This site on an HTH DNA-binding domain-containing protein posed a mixed chemical problem. An antibody had to cover strands where hydrophobic side chains lay among basic ones and exposed backbone groups, while also satisfying an acidic loop nearby.

Target sequence: MTNNNADNFYIERAKWLDYVHARRDFTHAEFRVAYFIVSKINPTDDCMWYSVKRIAKETPASLATVEKTIAKLDACRLILIGKRKIGRQTLDTYAFRMPLDAEDQAFKAEKKKRKKTGGRKRRVSKSEIRRVSKNET

Starting antibody Fv: VH: EVQLVESGGGLVQPGGSLRLSCAASGFTLSSYSMSWVRQAPGKGLEWVANIFASSGDTYYLDSLKGRFTISRDNAKNSLYLQMNSLRAEDTAVYYCARPLYGGFHGFDPWGQGTLVTVSS VL: DIQMTQSPSSLSASVGDRVTITCRASQGIRYNLAWYQQKPGKAPKLLLYAASTLQSGVPSRFSGSGSGTDFTLTISSLQPEDFATYYCQQVFDIPYTFGQGTKVEIK

Residues are numbered sequentially along each chain, not by an antibody scheme. Each variant was compared with the template, meaning the best design up to that point. All structures and effects on binding came from computation and are best read as informed estimates, since nothing was measured.

## Heavy Ala53 to Leu

Heavy Ala53, in CDR-H2, only grazed target Thr44 and Asp46. With Leu in its place, predicted affinity was higher, and this variant became the template. Leu53 lay lightly against target Asn42 and Thr44, and the backbone of heavy Ser31 gained a hydrogen bond to Thr44. The larger side chain may have helped settle the antibody against this loop, though such light contacts explain little.

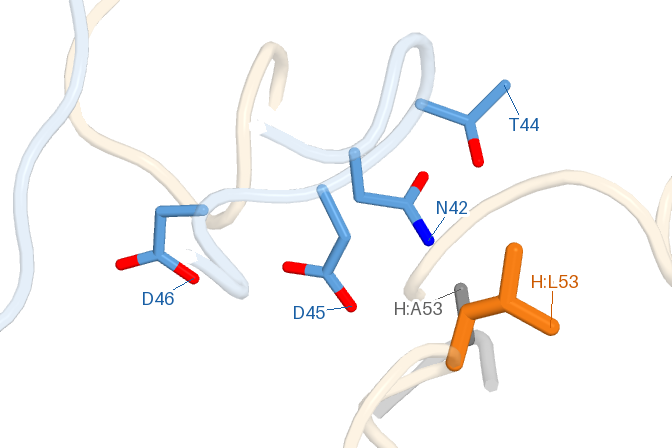
Heavy Ala53 to Leu near target Asn42, Thr44, Asp45 and Asp46, with the old side chain gray, the new one orange and the target residues blue. Here and below, any dashes link polar atoms that lie close in one sampled model; some don't hold up in repeat predictions, and the text doesn't count them.

## Light Phe92 to Trp

Light Phe92, in CDR-L3, packed against target Ile81, Gly82 and Lys83, and its backbone hydrogen-bonded to that of Lys83. The Trp substitution was predicted to be severely damaging. No reliable binding pose emerged, perhaps because the bulkier indole could not fit while the two backbones stayed close enough to pair.

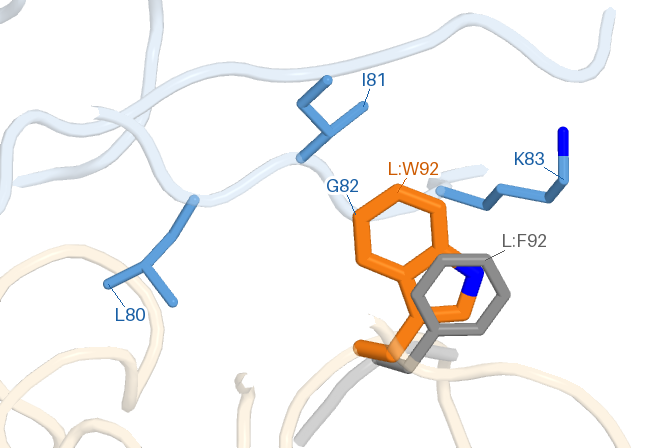
Light Phe92 to Trp, laid onto the template's pose beside target Leu80, Ile81, Gly82 and Lys83.

## Heavy Phe52 to Ile

The ring of heavy Phe52, in CDR-H2, rested against target Arg84. The Ile variant underperformed badly in silico, and the model could not place it with confidence. An aromatic face can stack on arginine and attract its positive charge, which a branched aliphatic group presumably could not reproduce.

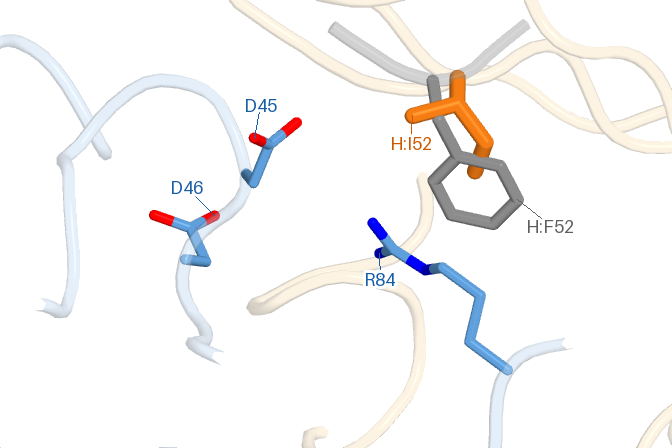
Heavy Phe52 to Ile, with target Asp45, Asp46 and Arg84.

## Heavy Tyr59 to Ala

Heavy Tyr59, also in CDR-H2, packed against target Arg84 and hydrogen-bonded to the backbone of Lys85. Shortening it to Ala was expected to reduce affinity greatly. Ala59 kept no stable contact with the target. Heavy Tyr101 picked up packing against target Asp46, but backbone hydrogen bonds from heavy Ser31 to target Thr44 and from light Gly66 to target Arg77 disappeared. Tyr59 probably served as an anchor, although removing ring and hydroxyl together left their separate contributions unresolved.

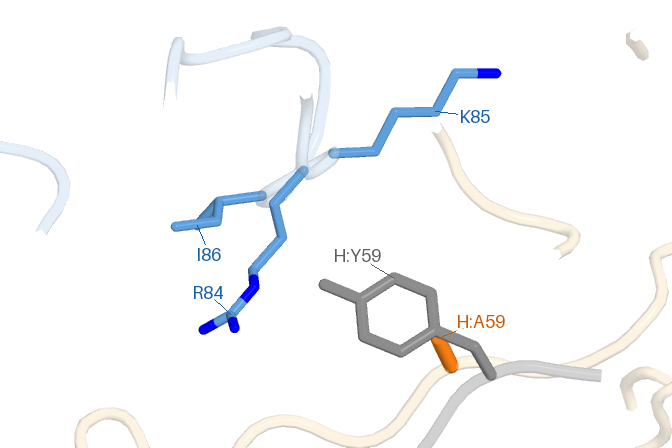
Heavy Tyr59 to Ala, with target Arg84, Lys85 and Ile86.

## Heavy Tyr101 to Trp

In CDR-H3, heavy Tyr101 packed against target Phe9 and hydrogen-bonded to Glu12. Predicted affinity was far lower with Trp, and the complex had no dependable pose. Trp was still aromatic, so its greater width or different shape was the likely difficulty.

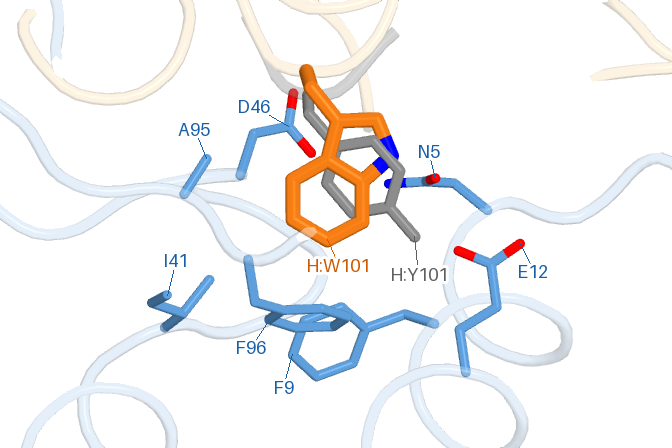
Heavy Tyr101 to Trp among target residues including Phe9, Glu12, Ile41 and Ala95.

## Light Ala50 to Phe

The methyl group of light Ala50, in CDR-L2, sat against target Leu80. Substituting Phe was predicted to be highly damaging, leaving the binding mode uncertain. A ring would ordinarily suit a leucine neighbor, but Ala may already have filled the available space.

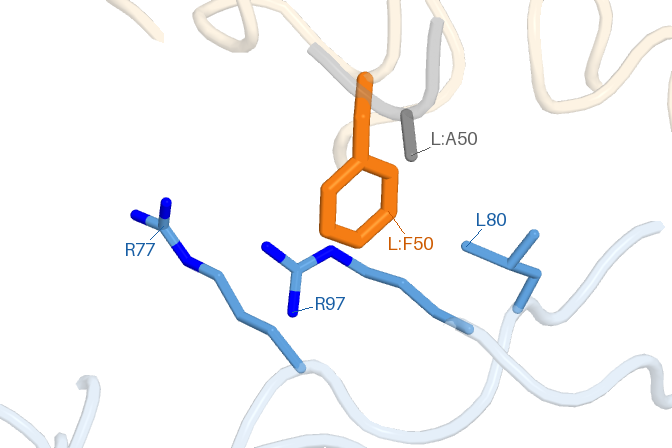
Light Ala50 to Phe, with target Arg77, Leu80 and Arg97.

## Heavy Phe52 to Leu

Heavy Phe52, still lying against target Arg84, was next replaced by Leu. This variant fell far short of the template in silico and gave no trustworthy pose. Leu lacks the beta branch of Ile, so the shared result pointed to loss of the flat ring as the cause.

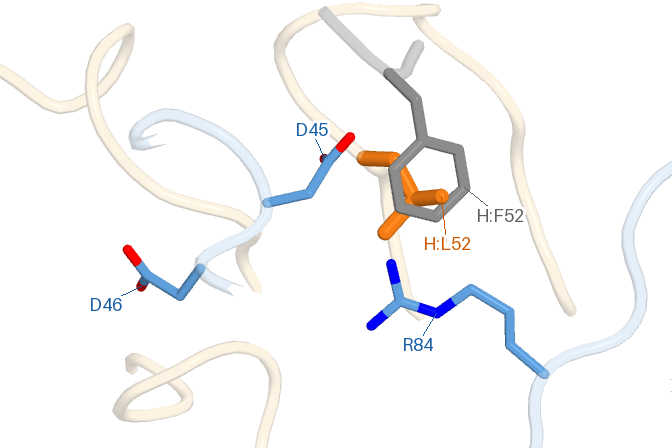
Heavy Phe52 to Leu, with target Asp45, Asp46 and Arg84.

## Heavy Phe104 to Leu

Heavy Phe104, in CDR-H3, covered a strand surface formed by target Leu80, Ile81, Gly82, Thr93 and Ala95. The Leu substitution was expected to enhance affinity and was carried forward. Leu104 retained only the packing against Leu80 and Ala95, and the bond between heavy Ser31 and target Thr44 was lost. The contacts alone did not explain the gain. Possibly the smaller, more flexible side chain fitted this hydrophobic patch with less strain.

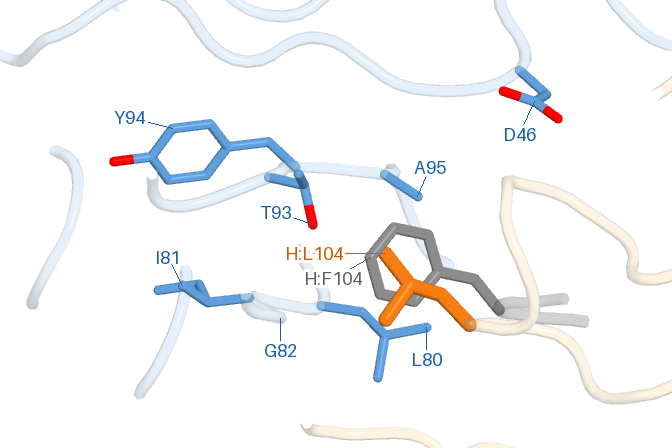
Heavy Phe104 to Leu, with target residues including Leu80, Ile81, Gly82, Thr93 and Ala95.

## Heavy Tyr101 to Pro

In the updated template, heavy Tyr101 packed against target Phe9, Ile41 and Ala95. Pro here was expected to reduce affinity sharply, and no convincing complex was modelled. It probably could not reach across this nonpolar surface, and its constrained backbone may also have distorted CDR-H3.

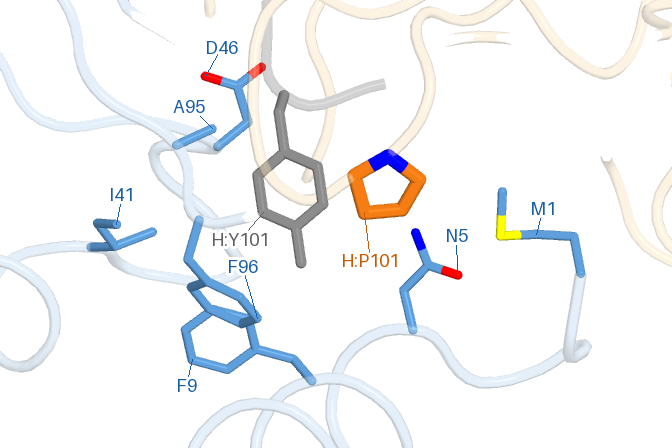
Heavy Tyr101 to Pro, laid onto the template's pose near target Phe9, Ile41, Ala95 and Phe96.

## Heavy Phe52 to Tyr

Changing heavy Phe52 to Tyr added a hydroxyl to the ring that met target Arg84. The substitution was predicted to be tolerated, with no clear advantage, so the template kept Phe. Tyr52 still packed against Arg84, and the bond between heavy Ser31 and target Thr44 returned. Together with the Ile and Leu variants, this suggested that the aromatic face was what mattered.

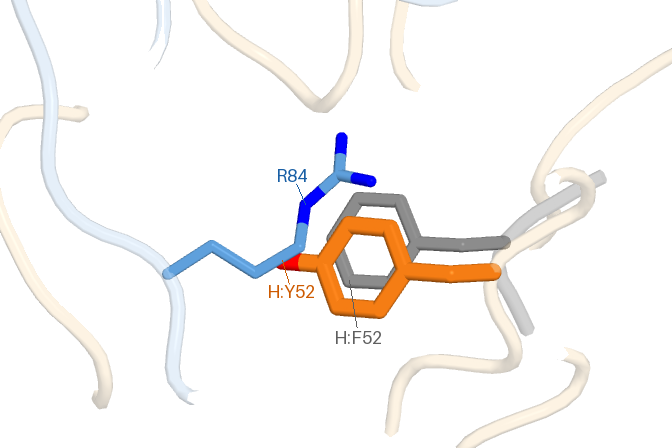
Heavy Phe52 to Tyr beside target Arg84.

## Heavy Tyr101 to Glu

Heavy Tyr101, in contact with target Phe9, Ile41 and Ala95, was exchanged for Glu. Predicted affinity was much lower, and the antibody's position could not be settled. Burying a carboxylate among nonpolar groups is costly, and nearby target Glu12 and Asp46 may have added repulsion.

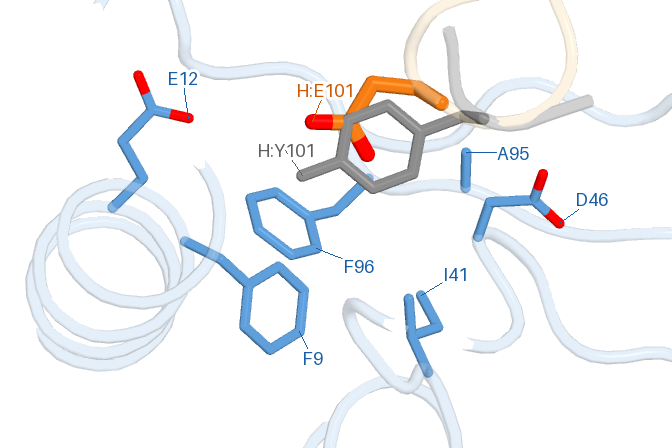
Heavy Tyr101 to Glu, laid onto the template's pose near target Phe9, Glu12, Ile41, Asp46 and Ala95.

## Heavy Tyr101 to Phe

Substituting Phe removed only the hydroxyl from heavy Tyr101, whose ring lay against target Phe9, Ile41 and Ala95. Predicted affinity was essentially unchanged, and Tyr stayed. Phe101 preserved the same packing. The hydroxyl thus seemed dispensable in this template, while the Trp, Pro and Glu results argued for a six-membered aromatic ring.

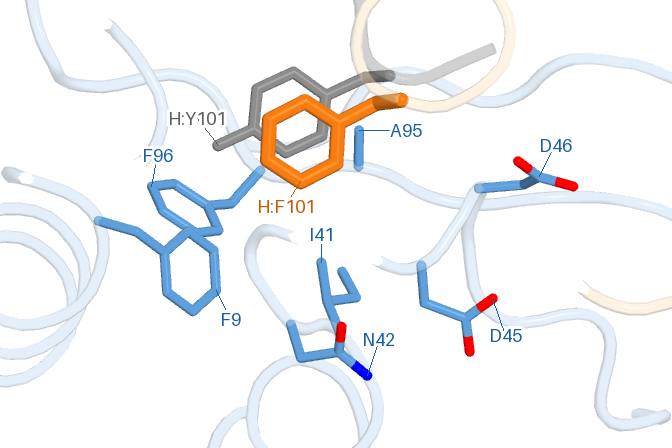
Heavy Tyr101 to Phe, with target residues including Phe9, Ile41, Asp46 and Ala95.

## Heavy Tyr32 to Leu

Heavy Tyr32, in CDR-H1, by now only brushed target Asn5. The Leu variant outperformed the template in silico and replaced it. Leu32 itself just reached target Thr44, but heavy Ser33, Ser54 and the backbone of Leu53 all gained hydrogen bonds to target Asp45. Heavy Tyr101 lost its packing against target Ile41. The benefit was probably indirect, with the smaller side chain letting neighboring residues close around the acidic loop.

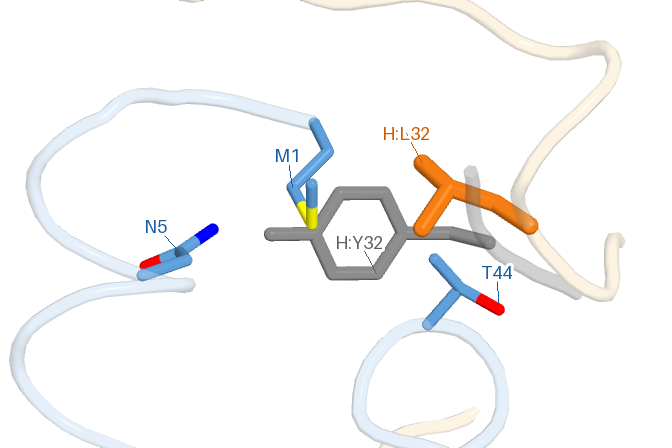
Heavy Tyr32 to Leu, with target Met1, Asn5 and Thr44.

## Light Phe92 to Ile

Light Phe92, still against target Ile81, Gly82 and Lys83, was replaced by Ile. The variant performed about as well as the template in silico and was not adopted. Ile92 gave up the side-chain packing but kept the backbone hydrogen bond with Lys83. Set beside the Trp result, this implied that backbone pairing mattered more than the ring, provided the side chain was not too bulky.

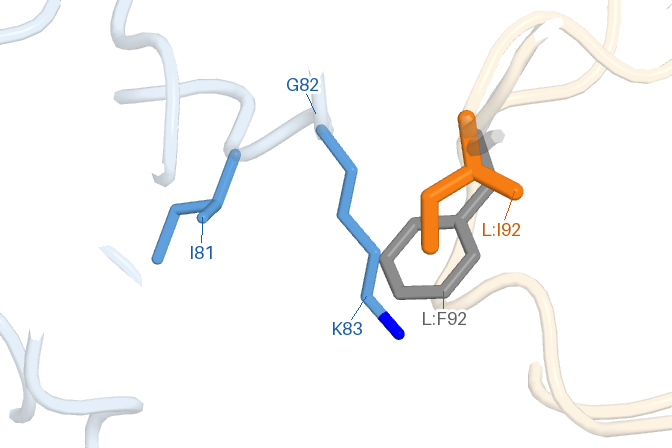
Light Phe92 to Ile, with target Ile81, Gly82 and Lys83.

## The resulting design

The best design combined heavy Tyr32 to Leu, Ala53 to Leu and Phe104 to Leu. Its interface was modelled with confidence, and its predicted affinity was far higher than that of the starting antibody.

Final sequence: VH: EVQLVESGGGLVQPGGSLRLSCAASGFTLSSLSMSWVRQAPGKGLEWVANIFLSSGDTYYLDSLKGRFTISRDNAKNSLYLQMNSLRAEDTAVYYCARPLYGGLHGFDPWGQGTLVTVSS VL: DIQMTQSPSSLSASVGDRVTITCRASQGIRYNLAWYQQKPGKAPKLLLYAASTLQSGVPSRFSGSGSGTDFTLTISSLQPEDFATYYCQQVFDIPYTFGQGTKVEIK

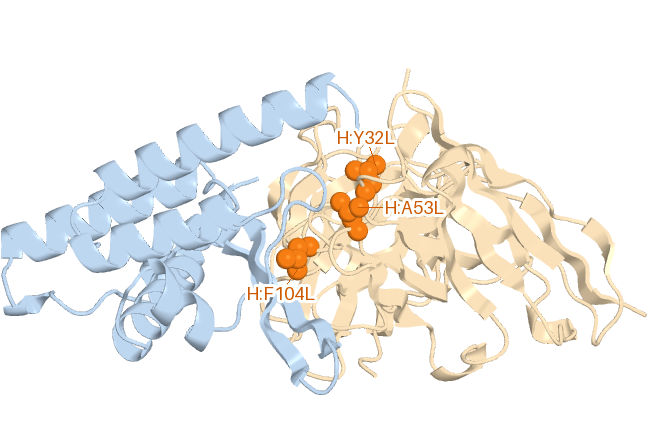
The whole final complex, with the target pale blue, the antibody pale orange and the substituted side chains as orange spheres.

## What the target wanted

The predictions favored aromatic rings against target Arg84, with Phe or Tyr at heavy 52 and Tyr at heavy 59. Heavy 101, which finally packed against target Asp46, Ala95 and Phe96, also suited Tyr or Phe. Around target Leu80 they favored modest hydrophobic groups, namely Leu at heavy 104 and Ala at light 50.

At the acidic loop, they favored Leu at heavy 32 and 53, with heavy Ser33 and Ser54 hydrogen-bonding to target Asp45 and heavy Arg98 pairing with Asp46. Along the strand, light 92 accepted Phe or Ile while bonding to the backbone of target Lys83. Light Tyr31, light Asn32 and heavy His105 also bonded to target backbone, and light Arg30 paired with target Asp74, though none of these was varied.

The predictions argued against extra bulk at light 50, light 92 and heavy 101, aliphatic replacements for the rings beside target Arg84, and Pro or a negative charge at heavy 101.